The starting design is a nanobody set against a helical surface of a DUF4351 domain-containing protein from Eubacteriales.

Target sequence: MQSPIYQEWVKEERAEAEEKGRVEGRVETKQEDICKFLARRFGIDSAETQEKVQQLTNLEILDNVLTELFVANSLEEAQHVIKEGLNKYLQ

Starting nanobody: QVQLQESGGGLVQAGGSLRLSCAASGNTDGIYFSGWYRQAPGKERELVAGILDGGVTAYADSVKGRFTISRDNAKNTVYLQMNSLKPEDTAVYYCAVLVPDRSGGGGSYEYWGQGTQVTVSS

Predicted complex (target, then binder):
């Protein structure tokens, strides 16, 4: 027979796992959309760029990258945006 | 081949709300990005909010928590709900969309509306 303490621990572990899955899904969606935008707007469709974008796993950094890409006017500016996003992530 | 018509601008007191609309017409099937930008007198045009065809949105830091971008695909219309307006939100607001260039090699066409004035009085 399971105690109330055990039941509370199971609920807490399930809630934590569900939240982690929601965050990871949002990150993956934003990474995919960044890559689509780079390809459609700037013609950037390389595995190297996809790997760089996949290293961006922080939602706030991903949102900042998106806003900067929305105003970028060239392939060179878009590549700089990705590089700066990686620099902020590593700090 | 895309025409954009903004509406919903006007004069409002600080703390008030406005909803901007951007109706798209013409060859709208390829629109993959829609955005709101603004330009205040003497300042550079800046992004306010953008929305991608997959539904992902992003906002300028200055409007996060106060402004919401949304899209009604049936009406080919993008909205900007602006709440808790401040005098510094005073600007001409423009909508813009991106459509892929079919000629190959990447790139996109940009289409812009003519702008709608938002004035927030203190």
């Amino acid at each position: 027979m399971q105690s109330p303490i055990y039941q509370e621990w199971v609920k807490e572990e399930r809630a934590e796992a569900e939240e982690k899955g929601r965050v990871e899904g949002r990150v993956e969606t934003k990474q995919e959309d960044i890559c689509k935008f780079l390809a459609r707007r700037f013609g950037i469709d390389s595995a190297e760029t996809q790997e760089k974008v996949q290293q961006l796993t922080n939602l706030e950094i991903l949102d900042n990258v998106l806003t900067e890409l929305f105003v970028a006017n060239s392939l060179e500016e878009a590549q700089h945006v990705i590089k700066e996003g990686l620099n902020k992530y590593l700090q | 081949q895309v025409q954009l018509q903004e509406s919903g601008g006007g004069l409002v007191q600080a703390g008030g709300s406005l909803r901007l609309s951007c109706a798209a017409s013409g060859n709208t099937d390829g629109i993959y990005f829609s955005g709101w930008y603004r330009q205040a007198p003497g300042k550079e045009r800046e992004l306010v909010a953008g929305i991608l065809d997959g539904g992902v949105t992003a906002y300028a830091d200055s409007v996060k928590g106060r402004f919401t971008i949304s899209r009604d695909n049936a009406k080919n219309t993008v909205y900007l709900q602006m709440n808790s307006l401040k005098p510094e939100d005073t600007a001409v607001y423009y909508c813009a969309v991106l459509v892929p260039d079919r000629s190959g090699g990447g790139g996109s066409y940009e289409y812009w509306g003519q702008g709608t004035q938002v004035t927030v009085s203190s």

Residues are numbered sequentially along each chain, not by an antibody scheme. All structures and outcomes here are computed, and experiments might find different effects on binding.

The binder's Tyr32, Phe33, Leu52 and Leu98, drawn from all three CDRs, gather around the target's Phe37. Beside it, the target's Phe70 meets Phe33, Leu52 and two framework residues, Leu47 and Tyr37, the last through a hydrogen bond to its backbone. On one flank, the binder's Asp53 and Glu110 form salt bridges with the target's Arg40 and Arg41, respectively. On another, its Val56 rests against the target's Asp33. This design is the first baseline, and only a trial that improves on the baseline replaces it.

In the first trial, Y32V in CDR1 makes the nanobody bind far worse in prediction. Tyr32 lies against the target's Phe37 and Arg40 and hydrogen-bonds to the backbone of Arg41. With valine, the complex has no reliable modelled arrangement. A short, branched side chain probably cannot cover the surface that the ring does.

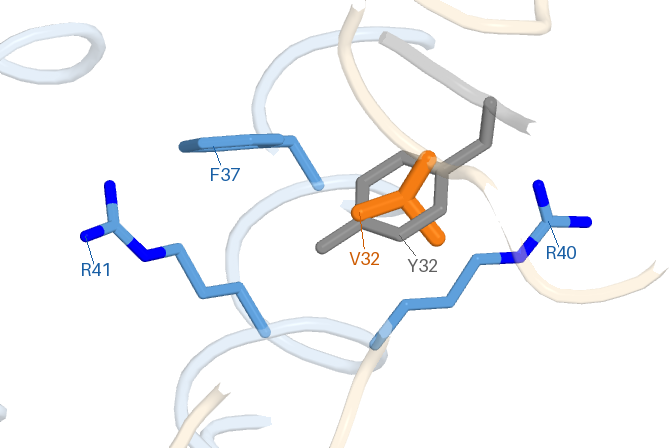
Y32V beside the target's Phe37, Arg40 and Arg41, with the old side chain gray, the new one orange and target residues blue. Dashes in these pictures mark polar contacts in a single prediction; the description keeps to bonds found in a majority of the models.

Predicted affinity after V56A, in CDR2, is about unchanged. Alanine still touches the target's Asp33, while the binder's Leu47 picks up the target's Val71 and its Ala58 picks up Thr67. Valine's extra methyl groups seem to offer little beside a carboxylate. The baseline keeps Val56.

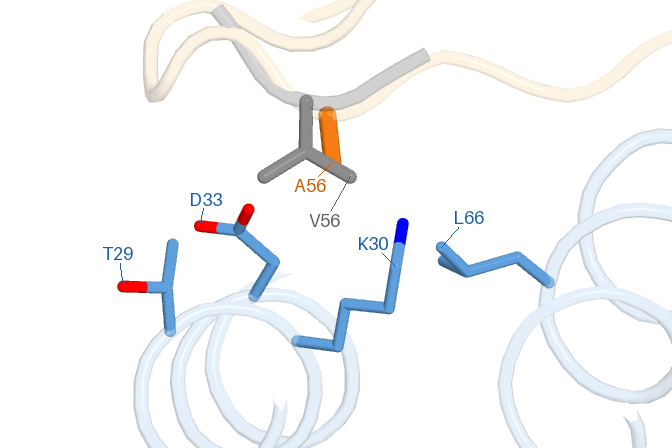
V56A with the target's Thr29, Lys30, Asp33 and Leu66.

Against the baseline, F33Y and R102P together raise predicted affinity. Tyrosine sits against the target's Phe37 and Phe70 just as phenylalanine does, and position 102 in CDR3 makes no lasting contact as either residue. Proline might stiffen the loop, but the contacts do not explain the gain, and neither mutation can be credited alone. Both enter the baseline.

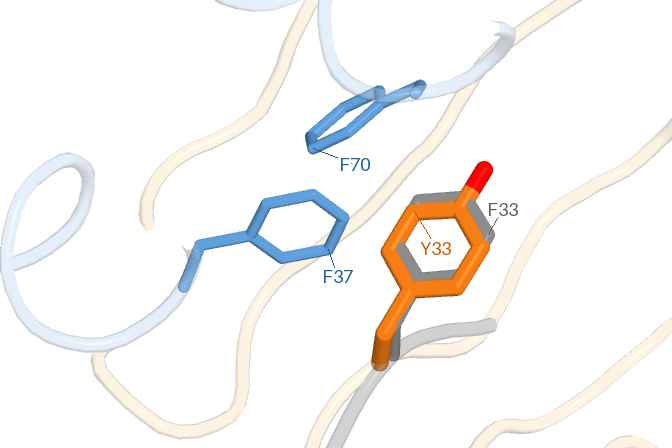
F33Y with the target's Phe37 and Phe70.

Combining Y33W with D53Y gives a nanobody expected to bind far worse. Tryptophan still reaches the target's Phe37 and Phe70, but Tyr53 gives up the salt bridge to Arg40 and finds no stable partner. The binder's Ala58 also parts from the target's Leu66. The lost charge pair and the bulkier ring could both contribute, and neither mutation is kept.

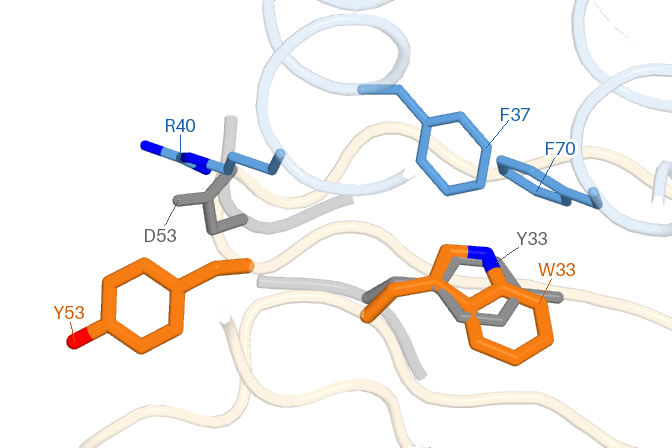
Y33W and D53Y with the target's Phe37, Arg40 and Phe70.

After Y33R and Y59W, computed affinity is greatly reduced. No dependable binding geometry emerges. In the baseline, Tyr59 only grazes the target's Thr67, whereas Tyr33 engages both Phe37 and Phe70. Putting a charge against those rings is the likelier cause, though the tryptophan cannot be ruled out. The pair is dropped.

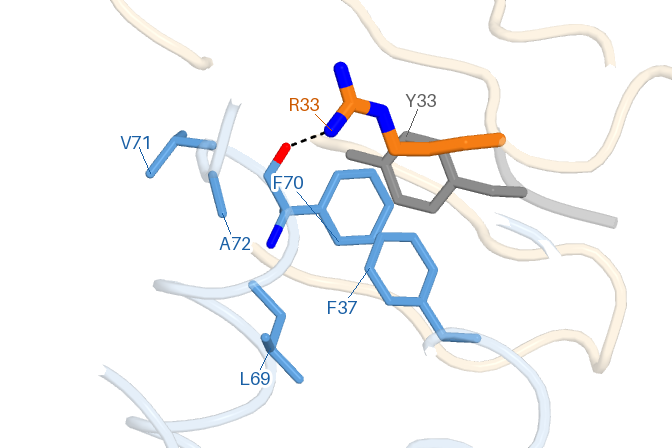
Y33R with the target's Phe37, Leu69, Phe70, Val71 and Ala72.

Relative to the baseline, T57A with L98M increases predicted affinity. Position 57 stays at the fringe, brushing the target's Lys30 and Asp63 but no longer Leu66. Met98 keeps leucine's contacts with the target's Phe37 and Arg41, and the binder's Ala58 loses a contact with Phe70. Flexible methionine may fit better between a ring and an arginine, but the contacts show no clear source for the gain. Both mutations are carried forward.

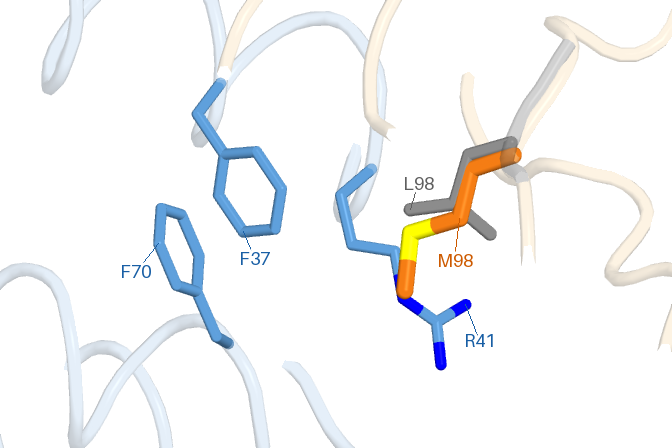
L98M with the target's Phe37, Arg41 and Phe70.

Y32M and G50S together make the modelled binding far worse. As with Val32, the nanobody finds no convincing placement. Methionine removes the ring that lies against the target's Phe37 and Arg40, while serine adds a polar group where Gly50 skims Phe70. The result fits a need for an aromatic residue at 32, but crowding at 50 is also possible. The baseline stands.

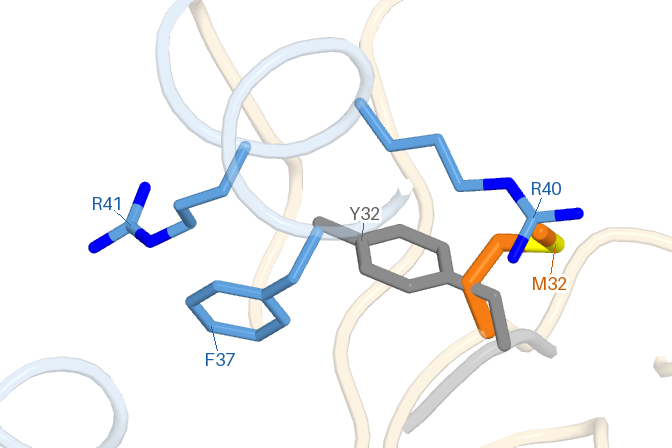
Y32M, laid onto the earlier design's pose, with the target's Phe37, Arg40 and Arg41.

Expected affinity after V56S is improved. Where valine merely touches the target's Asp33, serine hydrogen-bonds to it through both side chain and backbone, and also contacts Lys30. The binder's Leu47 gains the target's Val71. Alanine brought no benefit here and shared that Val71 contact, so the gain probably comes from the hydroxyl, a natural partner for a carboxylate. Ser56 joins the baseline.

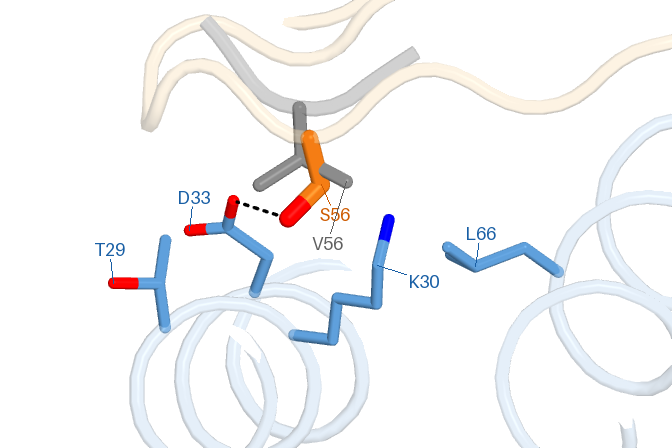
V56S with the target's Thr29, Lys30, Asp33 and Leu66.

Compared with this baseline, G54V sharply lowers predicted affinity. Gly54 passes lightly by the target's Thr29 and Asp33. Valine presses against Asp33, and the backbone hydrogen bond from the binder's Ser56 to that residue disappears. New contacts from the binder's Tyr32 and Ala58 do not compensate. The CDR2 turn may depend on glycine's small size or backbone freedom, and glycine stays.

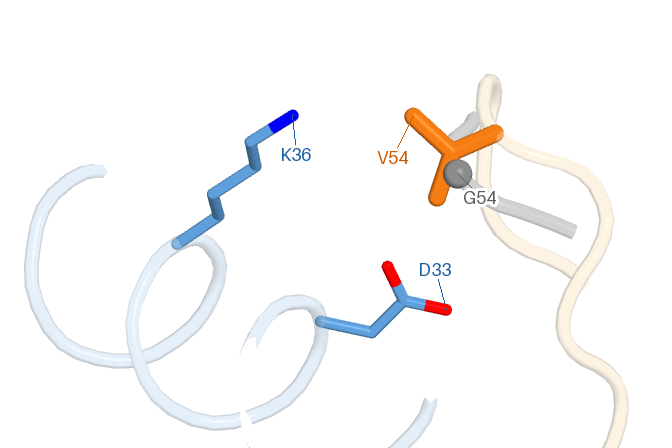
G54V with the target's Asp33 and Lys36.

S56I paired with S108D leaves the nanobody binding far worse in the model. Isoleucine touches the target's Thr29 and Asp33 but loses serine's hydrogen bonds, and the binder's Leu47 lets go of Val71. In CDR3, Asp108 trades a hydrogen bond to the backbone of the target's Arg40 for a salt bridge with Arg41, which the binder's Glu110 already serves. The lost hydrogen bonds plausibly outweigh the added charge pair, though the two effects cannot be separated. Neither mutation is retained.

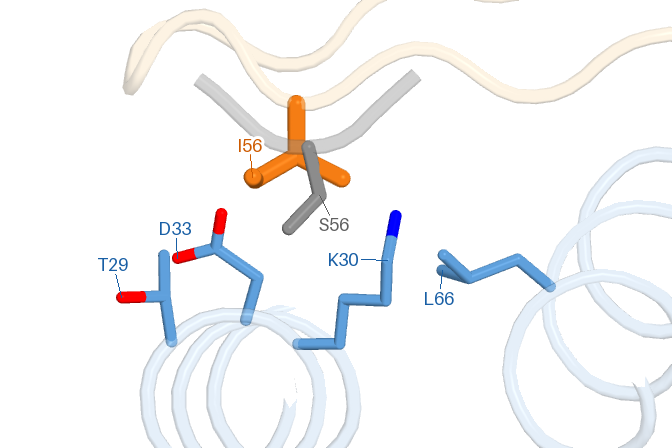
S56I with the target's Thr29, Lys30, Asp33 and Leu66.

With D53Y alone, predicted affinity is reduced. The salt bridge to the target's Arg40 is gone, and tyrosine makes no persistent contact in its place. This isolates the value of Asp53, which is kept. The drop is smaller than when Y33W accompanied it, suggesting that tryptophan carried a cost too, although the baseline has since changed.

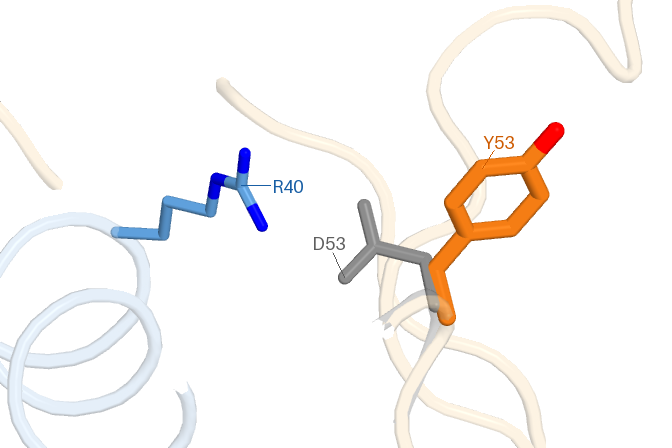
D53Y with the target's Arg40.

Set against the baseline, Y33L and Y59F lower computed affinity. Leucine keeps the target's Phe70 but not Phe37, while Phe59 remains marginal near Thr67. The binder's Leu52 and Ala58 gain contacts, but Tyr37 loses its hydrogen bond to the target's Phe70, Leu47 loses Thr67 and Met98 loses Phe37. Hydrophobicity alone seems insufficient at 33, where a ring spans both phenylalanines, though Y59F may play a part. Both are set aside.

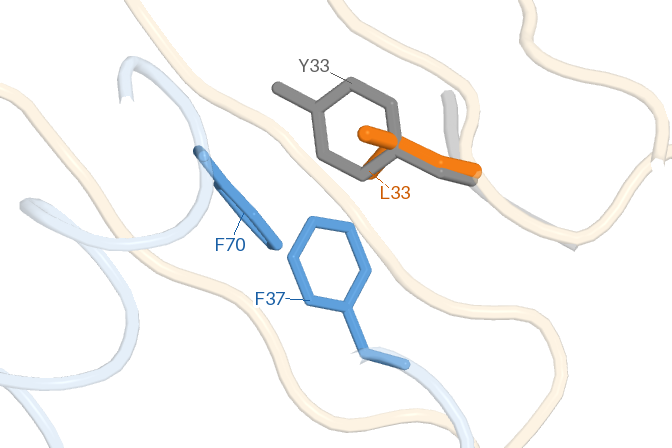
Y33L with the target's Phe37 and Phe70.

A58G with G107D makes no clear difference to predicted binding. Gly58 only skims the target's Leu66, where alanine made firmer contact, and Asp107 lies near Arg40 without forming a salt bridge. The binder's Tyr59 gains a backbone hydrogen bond to the target's Thr67, while Tyr37, Leu47 and Met98 lose the same contacts as in the previous trial. Those contacts may therefore be replaceable. The baseline is unchanged.

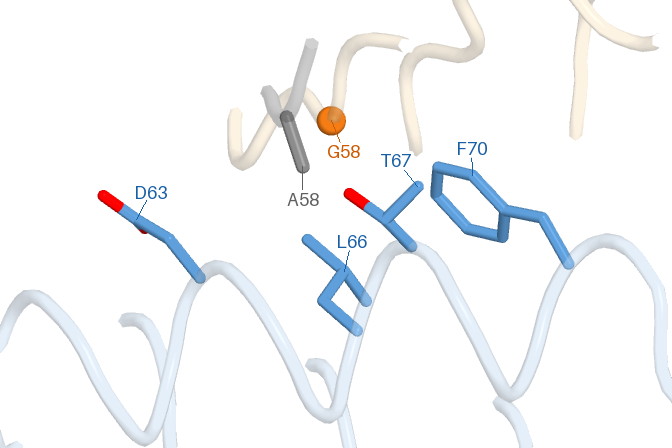
A58G with the target's Asp63, Leu66, Thr67 and Phe70.

Modelled affinity after S56D is reduced. Aspartate forms a salt bridge with the target's Lys30, but it loses serine's hydrogen bonds to Asp33 and puts its own negative charge close to that residue. Repulsion and lost bonding apparently outweigh both the salt bridge and the extra contacts made by the binder's Leu52 and Ala58. Ser56 remains.

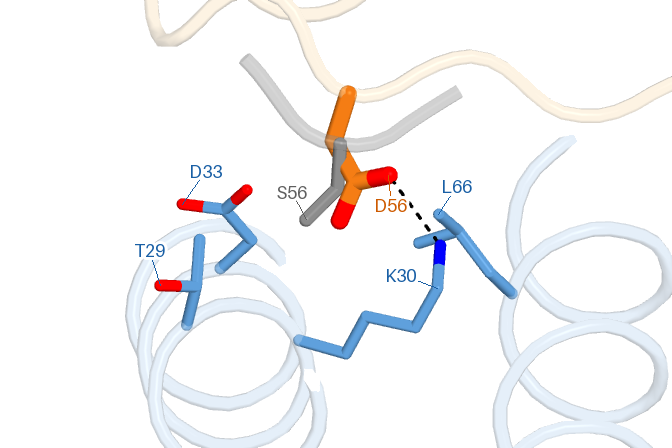
S56D with the target's Thr29, Lys30, Asp33 and Leu66.

From the same baseline, L52Y and G54S greatly lower predicted affinity. Tyr52 keeps leucine's partners, the target's Asp33, Phe37 and Phe70. Ser54 hydrogen-bonds to Asp33, but the binder's Ser56 loses its backbone bond and close fit to that residue. Gains elsewhere, including a backbone bond from the binder's Gly107 to the target's Arg40, do not offset this. As with valine, a side chain at 54 seems to disturb the turn, though the larger Tyr52 may share responsibility. Neither is adopted.

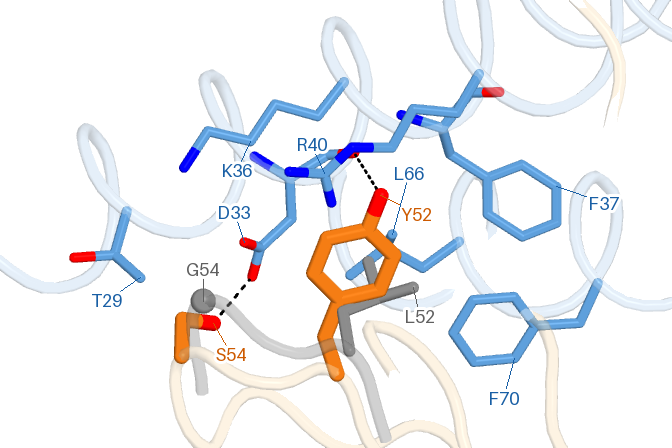
L52Y and G54S with the target's Thr29, Asp33, Lys36, Phe37, Arg40, Leu66 and Phe70.

G106L, in CDR3, leaves the nanobody expected to bind about as well as before. Glycine brushes the target's Arg40 and Gly43, and leucine settles against Gly43. A loop glycine offers little hydrophobic surface to bury, which may be why the contact adds nothing evident. The baseline keeps Gly106.

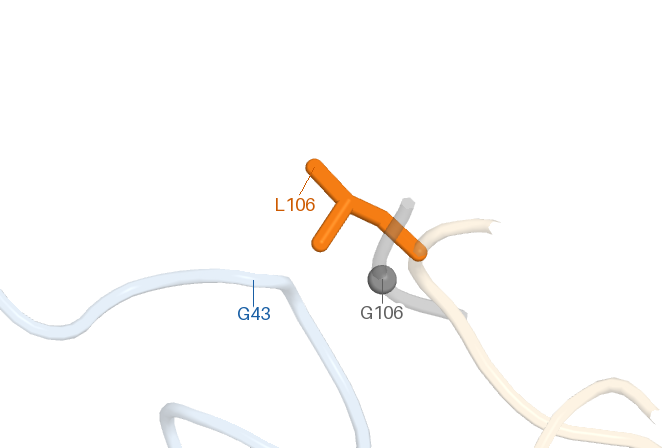
G106L with the target's Gly43.

After Y32F and Y33F, predicted affinity is essentially unchanged. Phe32 still meets the target's Phe37, Arg40 and Arg41, and Phe33 still meets Phe37 and Phe70. The binder's Ser108 shifts its hydrogen bond from the backbone of the target's Arg40 to Arg41. The rings appear to matter more than their hydroxyls, which also cautions against crediting the earlier gain to F33Y. The tyrosines stay.

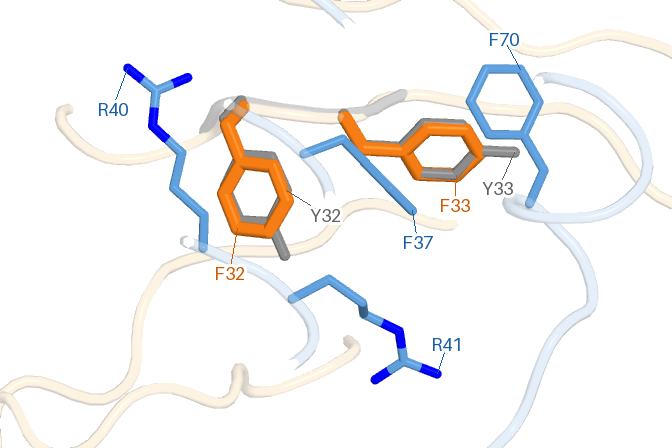
Y32F and Y33F with the target's Phe37, Arg40, Arg41 and Phe70.

Relative to the baseline, Y32W lowers expected affinity. Tryptophan reaches the same target residues as tyrosine, but the binder's Met98 loses the target's Phe37, and Ser108 loses its bond to the Arg40 backbone. The larger ring system probably nudges CDR3 aside, and it is not kept.

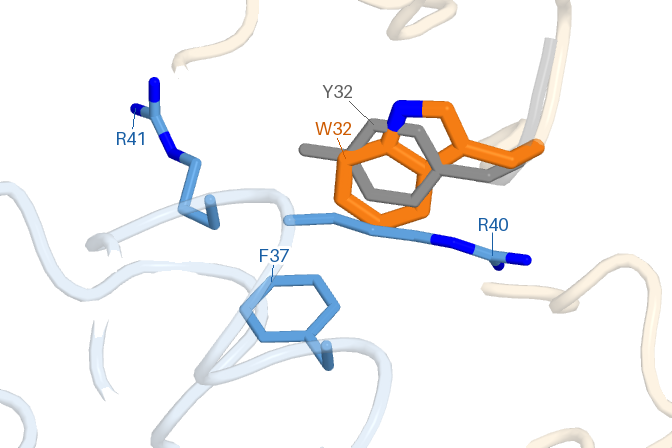
Y32W with the target's Phe37, Arg40 and Arg41.

The best design carries F33Y, V56S, T57A, L98M and R102P. It is predicted to bind far better than the starting nanobody, with a confidently modelled interface.

Final nanobody: QVQLQESGGGLVQAGGSLRLSCAASGNTDGIYYSGWYRQAPGKERELVAGILDGGSAAYADSVKGRFTISRDNAKNTVYLQMNSLKPEDTAVYYCAVMVPDPSGGGGSYEYWGQGTQVTVSS

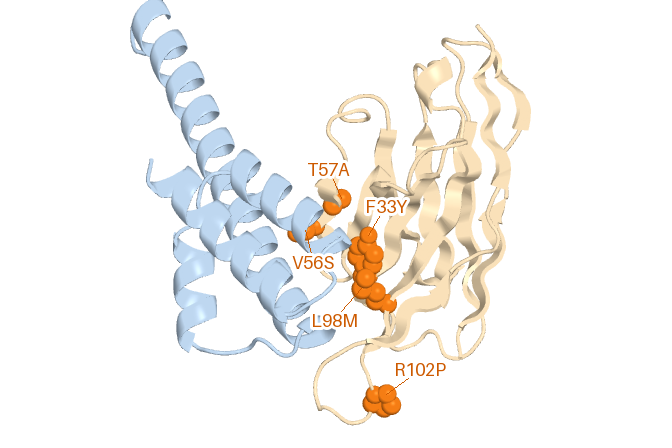
The whole final complex, with the target pale blue, the binder pale orange and side chains that differ from the start as orange spheres.

The predictions favor a binder that covers the target's Phe37 and Phe70 with well-fitted rings and aliphatic side chains. Binder positions 32 and 33 do best with tyrosine or phenylalanine, supported by Leu52, Met98 and the framework's Leu47 and Tyr37. Around that core, they favor Asp53 opposite the target's Arg40 and a small, neutral hydrogen-bond donor, Ser56, opposite Asp33, with glycine left at 54. The binder's Glu110 and Ser108 complete the contacts with the target's arginines, though neither is tested alone. Peripheral changes at binder positions 58, 106 and 107 bring no clear predicted benefit.

The predictions disfavor tryptophan or a non-aromatic residue at 32 and, on evidence from paired mutations, at 33. They also disfavor a side chain at 54, a negative charge at 56 and loss of the carboxylate at 53. On this surface, a new contact seems worth little if it disturbs the rings or the hydrogen bonds to the target's Asp33.